Antibody Fv variants against UPF0235 protein C4526_04410

The target was the bacterial UPF0235 protein C4526_04410: MVNKPDPGGKNAVTLKIKVEPRSSRSGIAGPYGDALKVRLTSPPVEGRANKELIEVLSKEFGIPKKDVEIISGQGSKNKVVRLHNVQDVEDRLKKTTP

The starting Fv, numbered sequentially along each chain, was: VH: QVQLVQSGAEVKKPGSSVKVSCKASGGSFSLLPVSWVRQAPGQGLEWMGWILPLFNYANYAQKFQGRVIITADESSNTAYMELNSLKSEDTAVYYCAKGQNQNPGVIEVLFVGILDIWGQGTMVTVSS VL: DIVLTQTPLSLPVSLGDQASISCRSSQSISPDDPFSSLHWYLQKPGQSPKLLIYKISNRFSGVPDRFSGSGSGTDFTLKISRVEAEDLGVYFCSQYTESSVITFGAGTKLELK

Predicted complex (target, then binder):
């Protein structure tokens, strides 16, 4: 029936995330390989970077923090993240490009 | 079910260019990379590059940098590989390949080098 | 930059034999790195390659349980517990890394004695 994701439907989005901690400002920095590069101001200690990552992605994709799930790479700069209940997935992803 | 259908075989002269098309059907085209892989007669597989159609962002193997251009057209769900300055050693079968979503209801913009959907291959012969 | 070395390059077998194919990577693969892993493909004569095993040990849909993958670090193995005629062809290991490069091994031809 559906040949590609429906941006208005109830879908989860799984992304590769490359974290750059200790940056001067936080935000999505666009593609890096087949991942999204995300700059964080936090040091990579005691889950601070993970908490900030969740906040950045929550804001960028317009979803609650509880809908941002780090599914692998909890202690790594290389993470796989699942975003639940994202609307307009393709448009939001395109906006992450500078 | 995702399918990749490639353009037909081509015979080319040295110094010319070839552009092979790869049309995807039955799945998300823009969210997953399309790779190009070639195989010379009797030889192994050689990765050339990939494109993320959503971002219009391509990455190339160093060997092909400067000679290969990989593009995508989201409106037609088609990827293209153009190889310039052809030489006889470019005679090969050229494949496009991509991953597909592993979980129903999940959009996987995740590339781990898994190529589970392959086109039928396009034979390109370079001879004088 | 990464080199995958497959051994043997040719593996003659009788049907029913166990077969074992090795793939050694020039760079270690961390099990905790979601951006790097090793995969196995089979190319039967006259066909496109087909995915068999992804992420070291996971069988792709429709792949019989006589195929298993294992390994860690730099050393990886594909095993076939009882070779059948449909298993003949060339097996390739493949690696993807955070540098966004895909590498293939040279292939191992599984063929009848």

All structures and binding effects described here were predicted by computation and were not measured experimentally.

The first candidate, with leucine in place of heavy-chain Ile107 in CDR-H3, was expected to leave affinity unchanged. Both residues formed backbone hydrogen bonds with Ala12 and Thr14 on a target strand. Such pairing uses main-chain atoms, which probably explained the tolerance. The starting design remained the running best.

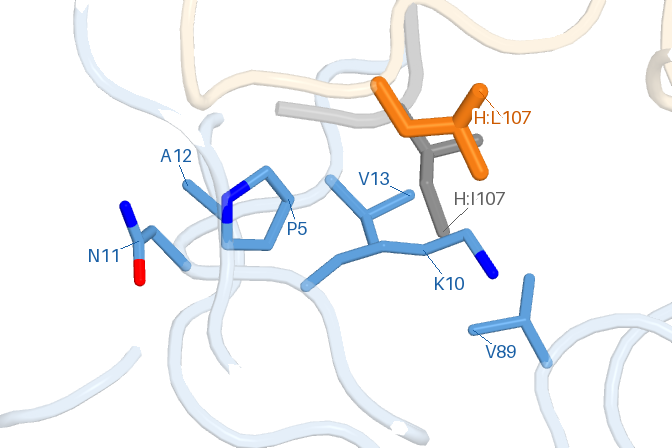
Leucine in place of heavy-chain Ile107 near target Asn11, Ala12 and Val13, with the old side chain gray, the new one orange and target residues blue. Only one of the repeated predictions is pictured each time, with dashes for its possible hydrogen bonds; the text counts only contacts that most of the models share.

Isoleucine in place of heavy-chain Leu54 in CDR-H2, with leucine in place of heavy-chain Val109 in CDR-H3, made no appreciable difference to predicted affinity. Position 54 still lay against Glu90, Leu93 and Lys94 of the target helix. Position 109 kept its contacts with target Val13 and Leu15 and its backbone bond to Thr14. Both sites appeared to accept a similar aliphatic side chain.

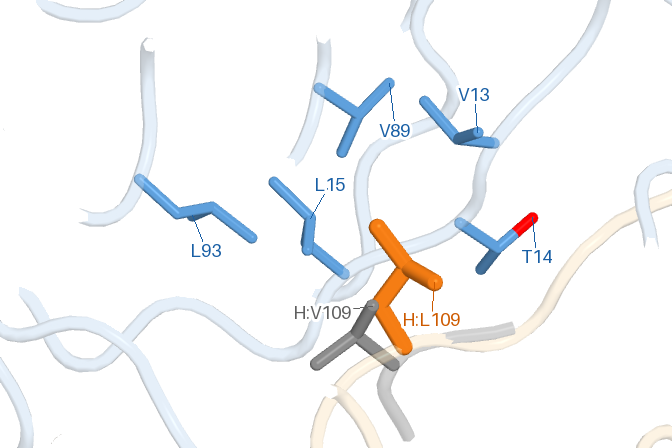
Leucine in place of heavy-chain Val109, with target Val13, Thr14 and Leu15.

Affinity was also expected to hold steady with isoleucine in place of heavy-chain Leu52 in CDR-H2 and leucine in place of heavy-chain Val109. Ile52 rested against target Asp34, which Leu52 had only grazed. Leu109 retained target Leu15 and the Thr14 backbone bond but lost Val13. The pair was not kept.

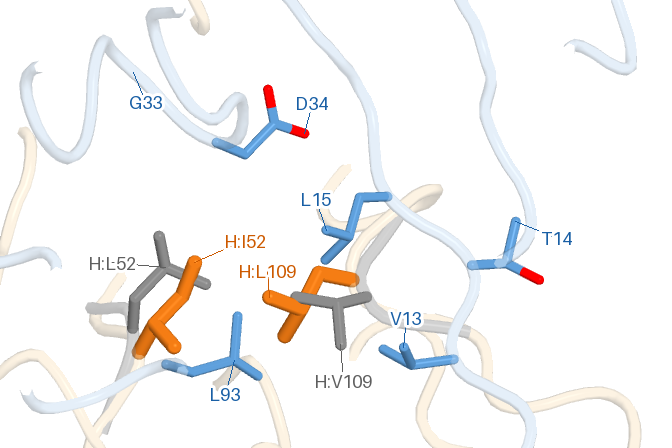
Isoleucine in place of heavy-chain Leu52 and leucine in place of heavy-chain Val109, with target Val13, Leu15, Gly33 and Asp34.

A candidate with leucine in place of heavy-chain Val109 and phenylalanine in place of heavy-chain Leu110, both in CDR-H3, was expected to bind about as well as the running best. Leu109 additionally reached target Leu93. Leu110 had been marginal to the interface, whereas the larger ring met target Leu15, Asp34 and Ala35. The contacts did not explain why this extra packing brought no benefit.

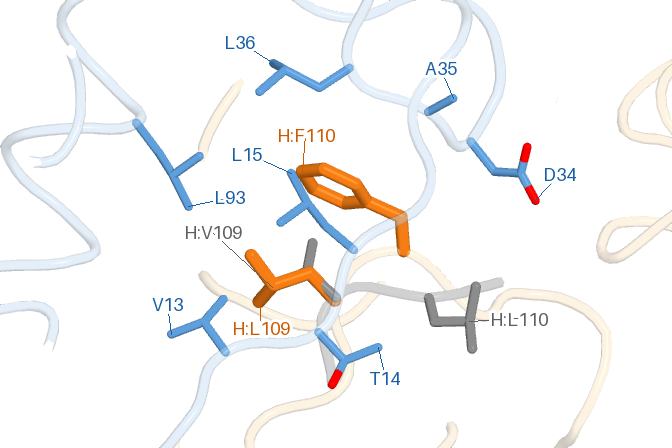
Leucine in place of heavy-chain Val109 and phenylalanine in place of heavy-chain Leu110, with target Leu15, Asp34, Ala35 and Leu93.

Tyrosine in place of heavy-chain Ser28 in CDR-H1 and glutamate in place of heavy-chain Val112 in CDR-H3 had little effect on expected affinity. Ser28 had no stable partner, while Tyr28 reached target Asn3, Lys4 and Pro5, a terminal segment that may be too mobile to offer much. Glu112, like the valine, only brushed target Asp34. Neither replacement was retained.

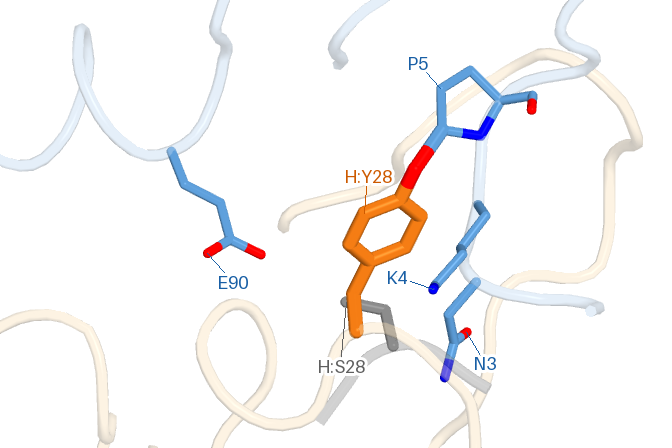
Tyrosine in place of heavy-chain Ser28, with target Asn3, Lys4 and Pro5.

Proline in place of heavy-chain Phe55 in CDR-H2, with phenylalanine in place of heavy-chain Asn103 in CDR-H3, was expected to reduce affinity. Phe55 had packed against target Pro31 and Leu93, but proline exchanged these for Thr97. Phe103 settled against target Arg82, which the asparagine had scarcely reached. Lost hydrophobic packing at position 55 was a plausible cause, although the replacements were not separated.

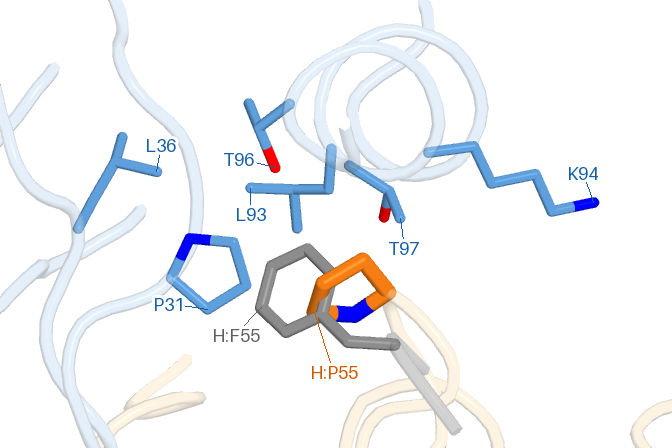
Proline in place of heavy-chain Phe55, with target Pro31, Leu93 and Thr97.

The next candidate carried serine in place of heavy-chain Tyr57 in CDR-H2 and tyrosine in place of light-chain Phe35 in CDR-L1, and its predicted affinity was essentially unchanged. Ser57 hydrogen-bonded to the backbone of target Gly33, where tyrosine had packed. Phe35 had contacted target Lys16, Ile17, Ala35 and Asn78. Tyr35 stayed against Lys16 and Asn78 and hydrogen-bonded to the target backbone at Ile17 and Lys79, possibly offsetting the lost packing. The running best stood.

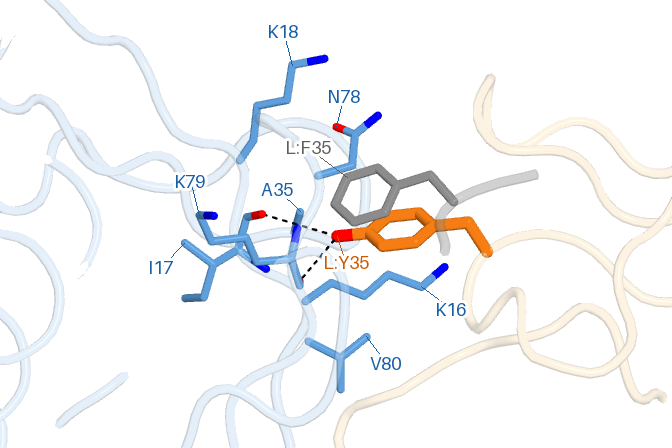
Tyrosine in place of light-chain Phe35, with target Lys16, Ile17, Asn78 and Lys79.

Alanine in place of heavy-chain Phe55, together with isoleucine in place of light-chain Tyr96 in CDR-L3, was expected to reduce affinity greatly. The complex could not be modelled reliably, so the new contacts were unknown. The pair removed both the ring against target Pro31 and Leu93 and a tyrosine that packed against and hydrogen-bonded to target Asp34. Either loss could have contributed.

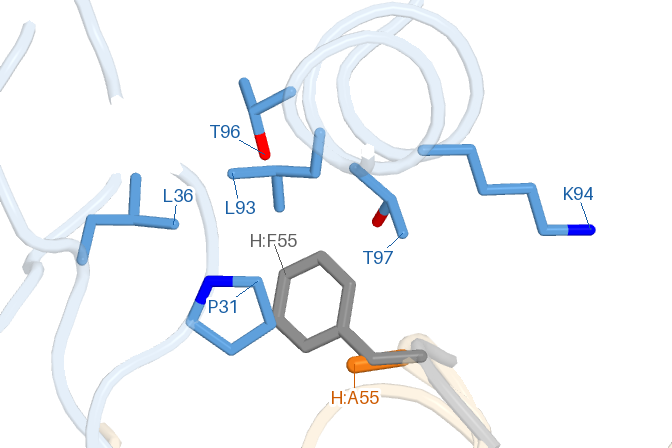
Alanine in place of heavy-chain Phe55, laid onto the earlier design's pose, with target Pro31, Leu36 and Leu93.

On its own, phenylalanine in place of heavy-chain Leu110 was expected neither to enhance nor to reduce affinity. The ring contacted target Leu15, Asp34 and Leu36, whereas leucine had only skirted Lys16 and Asp34. Added bulk here again fitted without evident benefit, and the starting design remained the running best.

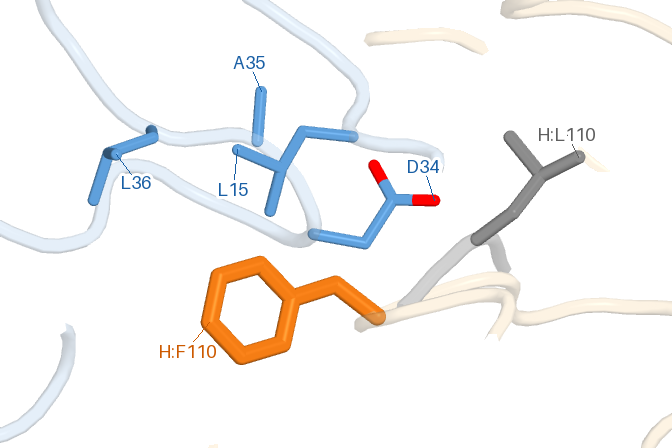
Phenylalanine in place of heavy-chain Leu110, with the old binder laid onto the new pose and target Leu15, Asp34 and Leu36 drawn.

Alanine in place of both heavy-chain Pro33 in CDR-H1 and heavy-chain Val112 was expected to enhance affinity. Position 33 made no stable target contact before or after. Ala112, however, packed against target Asp34 and hydrogen-bonded to it through its own backbone, where valine had hardly made contact. Heavy-chain Tyr57 and Leu110 also gained target Pro31 and Leu15, respectively, and light-chain Phe35 gained target Lys18. The smaller side chain may have let CDR-H3 sit closer, although an indirect effect of Ala33 could not be excluded. This candidate became the running best, and both alanines were carried forward.

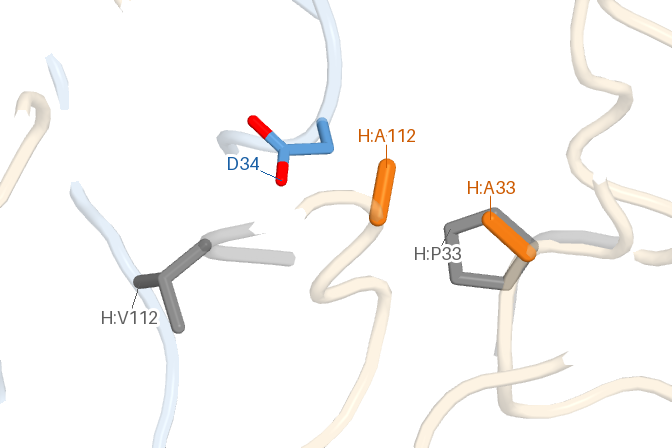
Alanine in place of heavy-chain Pro33 and Val112, with the old binder laid onto the new pose and target Asp34 drawn.

With aspartate in place of heavy-chain Val106 in CDR-H3, expected affinity stayed level with the running best. Valine had packed against target Arg82. Aspartate formed a salt bridge with it, contacted target Ala12 and hydrogen-bonded to Thr14. However, heavy-chain Val109 lost its backbone bond to target Thr14, which may have cancelled the gain. The replacement was not kept.

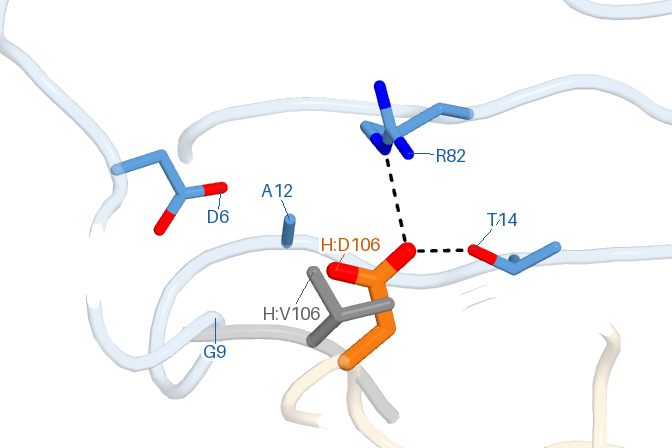
Aspartate in place of heavy-chain Val106, with target Ala12, Thr14 and Arg82.

Lysine in place of light-chain Tyr96 and tyrosine in place of light-chain Glu98, both in CDR-L3, were together expected to reduce affinity sharply. Lys96 replaced the tyrosine's contacts with target Asp34 by a salt bridge, but lay close to the like-charged target Lys16. Tyr98 still hydrogen-bonded to target Asn78, yet lacked the glutamate's salt bridge to Lys18 and its contacts with Tyr32. Adding a positive charge and removing a negative one probably suited this lysine-bearing strand poorly.

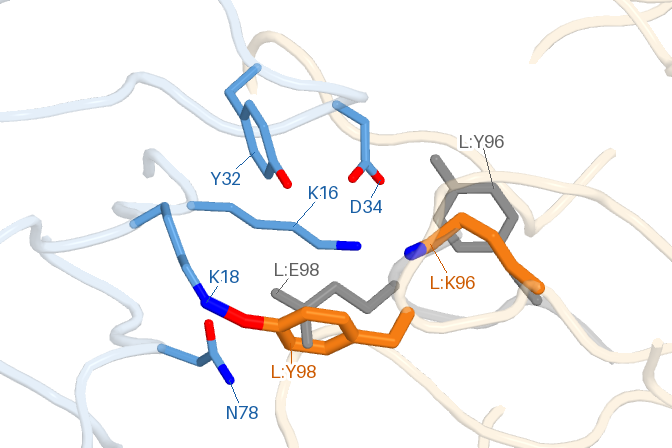
Lysine in place of light-chain Tyr96 and tyrosine in place of light-chain Glu98, with target Lys16, Lys18, Tyr32, Asp34 and Asn78.

A candidate with tyrosine in place of heavy-chain Phe55 and isoleucine in place of light-chain Phe35 was expected to have reduced affinity. Tyr55 preserved packing against target Pro31, Leu93 and Thr97 and added hydrogen bonds to Thr96 and the Leu93 backbone. Ile35 kept target Lys16 and Asn78 but lost Ile17, Lys18 and Ala35. The light-chain replacement seemed the likelier cause, though this pair could not establish it.

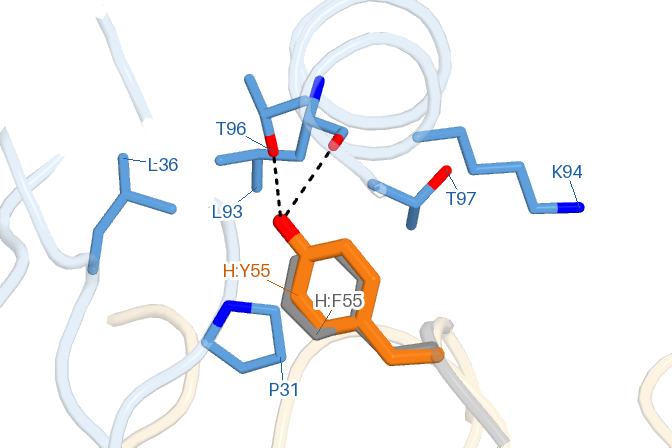
Tyrosine in place of heavy-chain Phe55, with target Pro31, Leu93, Thr96 and Thr97.

Asparagine in place of heavy-chain Tyr57, with tyrosine in place of light-chain Pro34 in CDR-L1, lowered the expected affinity. Asn57 exchanged packing against target Pro31 and Gly33 for a hydrogen bond to the Gly33 backbone. Light-chain Tyr34 kept target Val80 and reached Ser72, but lost Asn78 and Lys79. Its neighbor Phe35 also lost target Lys18 and Ala35. The bulky ring may have disturbed CDR-L1, but neither replacement was isolated.

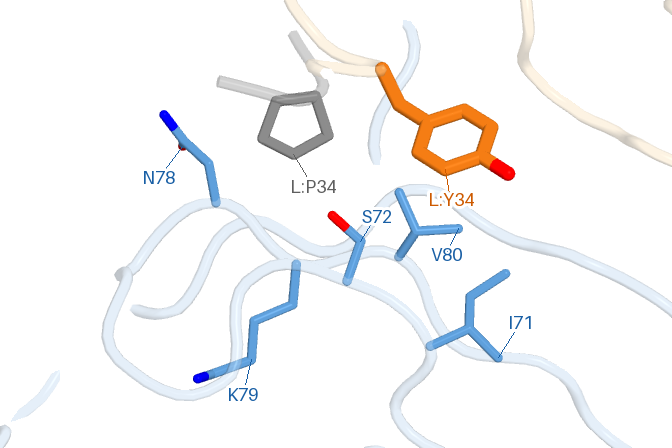
Tyrosine in place of light-chain Pro34, with target Ser72, Asn78, Lys79 and Val80.

Leucine in place of light-chain Phe35 was by itself expected to reduce affinity. Like isoleucine, it retained target Lys16 and Asn78 while losing Ile17, Lys18 and Ala35, and light-chain Glu98 lost its contacts with target Tyr32. Together with the earlier tolerance of tyrosine, this suggested that the site needed the reach and flat face of an aromatic ring.

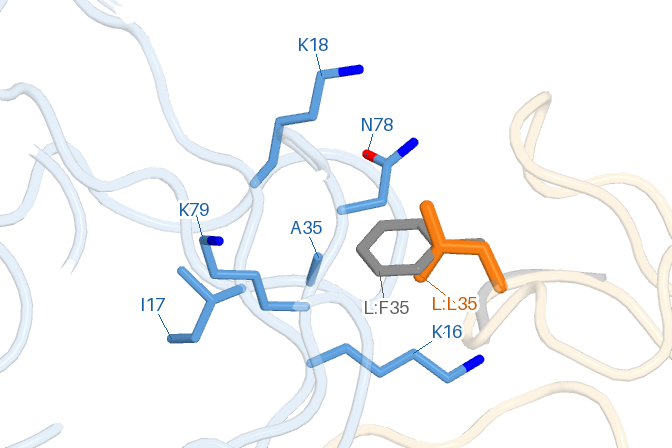
Leucine in place of light-chain Phe35, with target Lys16, Ile17, Lys18, Ala35 and Asn78.

Arginine in place of heavy-chain Phe111 in CDR-H3 was expected to enhance affinity. Phenylalanine had packed against target Leu15 and Lys16, whereas arginine only grazed Asp34, without a stable salt bridge. Light-chain Phe35 gained target Tyr32, but heavy-chain Leu110 lost target Leu15 and light-chain Pro34 lost target Lys79. These contacts did not account for the improvement. The candidate became the running best, and Arg111 was carried forward.

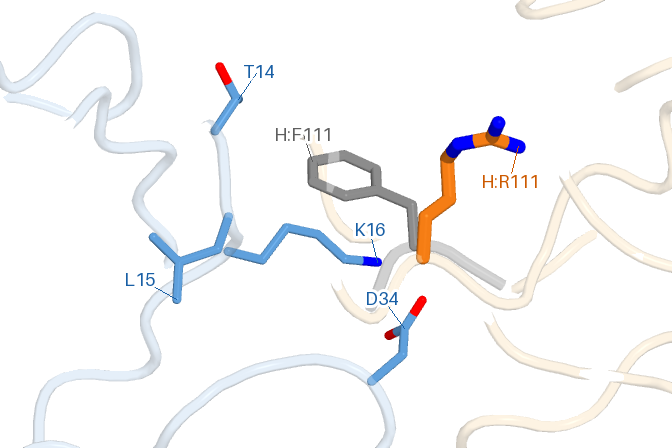
Arginine in place of heavy-chain Phe111, with target Leu15, Lys16 and Asp34.

In this background, leucine in place of heavy-chain Ile107 was again expected to leave affinity about the same. The backbone hydrogen bonds to target Ala12 and Thr14 persisted, consistent with a role played mainly by the main chain. Isoleucine was retained.

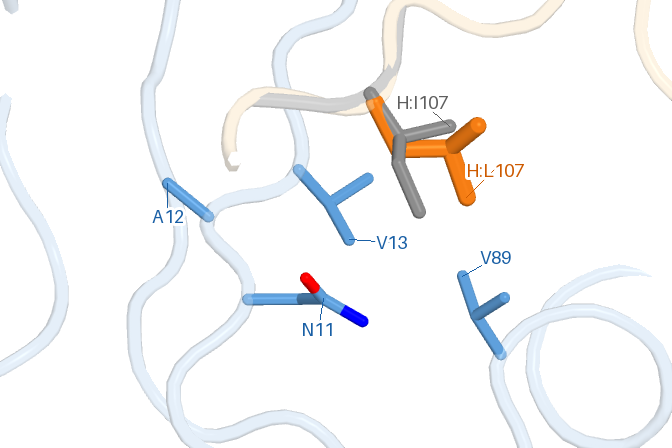
Leucine in place of heavy-chain Ile107, with target Asn11, Ala12 and Val13.

Isoleucine in place of heavy-chain Val106 produced no clear shift in expected affinity. Valine now made only glancing contact with target Ala12, Thr14 and Arg82, while the longer isoleucine packed against Arg82. This contact apparently added little, and the running best was unchanged.

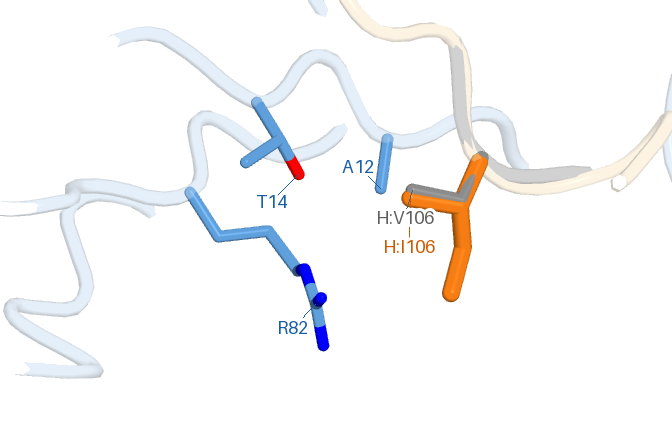
Isoleucine in place of heavy-chain Val106, with target Ala12, Thr14 and Arg82.

The best design overall carried alanine in place of heavy-chain Pro33 and Val112 and arginine in place of heavy-chain Phe111. Its interface was modelled with confidence, and it was expected to have greatly enhanced affinity relative to the start.

Its sequence was: VH: QVQLVQSGAEVKKPGSSVKVSCKASGGSFSLLAVSWVRQAPGQGLEWMGWILPLFNYANYAQKFQGRVIITADESSNTAYMELNSLKSEDTAVYYCAKGQNQNPGVIEVLRAGILDIWGQGTMVTVSS VL: DIVLTQTPLSLPVSLGDQASISCRSSQSISPDDPFSSLHWYLQKPGQSPKLLIYKISNRFSGVPDRFSGSGSGTDFTLKISRVEAEDLGVYFCSQYTESSVITFGAGTKLELK

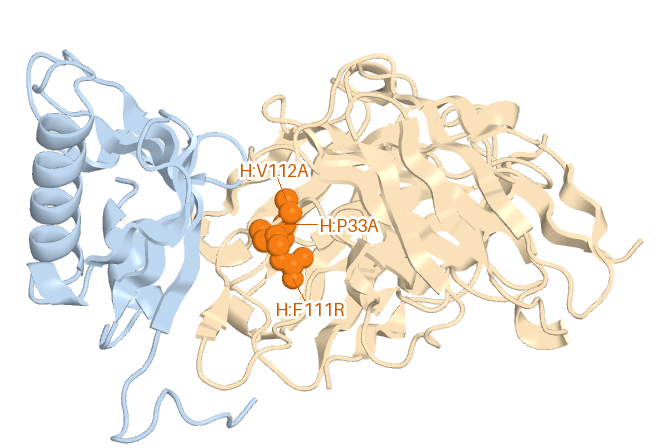
The whole final complex, with the target pale blue, the binder pale orange and the side chains that differ from the start as orange spheres.

Overall, the predictions favored a CDR-H3 whose backbone paired with target Ala12 and Thr14 through heavy-chain Gly105, Ile107 and Val109, with an aliphatic side chain at 109 against target Leu15. They favored hydrophobic heavy-chain residues against the target helix, aliphatic at 54 and probably aromatic at 55, where the ring also met target Pro31. Near target Asp34, the preferred design had a small alanine at heavy-chain 112, introduced together with Ala33, and arginine at 111, whose advantage remained unexplained. On the light chain, the predictions favored an aromatic ring at 35 against target Lys16 and Asn78 and, on evidence from paired replacements, keeping Pro34, Tyr96 at target Asp34 and an acidic residue at 98 facing target Lys18. They argued against aliphatic residues at light-chain 35 and, less directly, against small residues at heavy-chain 55 or a more positive CDR-L3. Extra contacts at heavy-chain 28, 106 or 110 brought no predicted gain.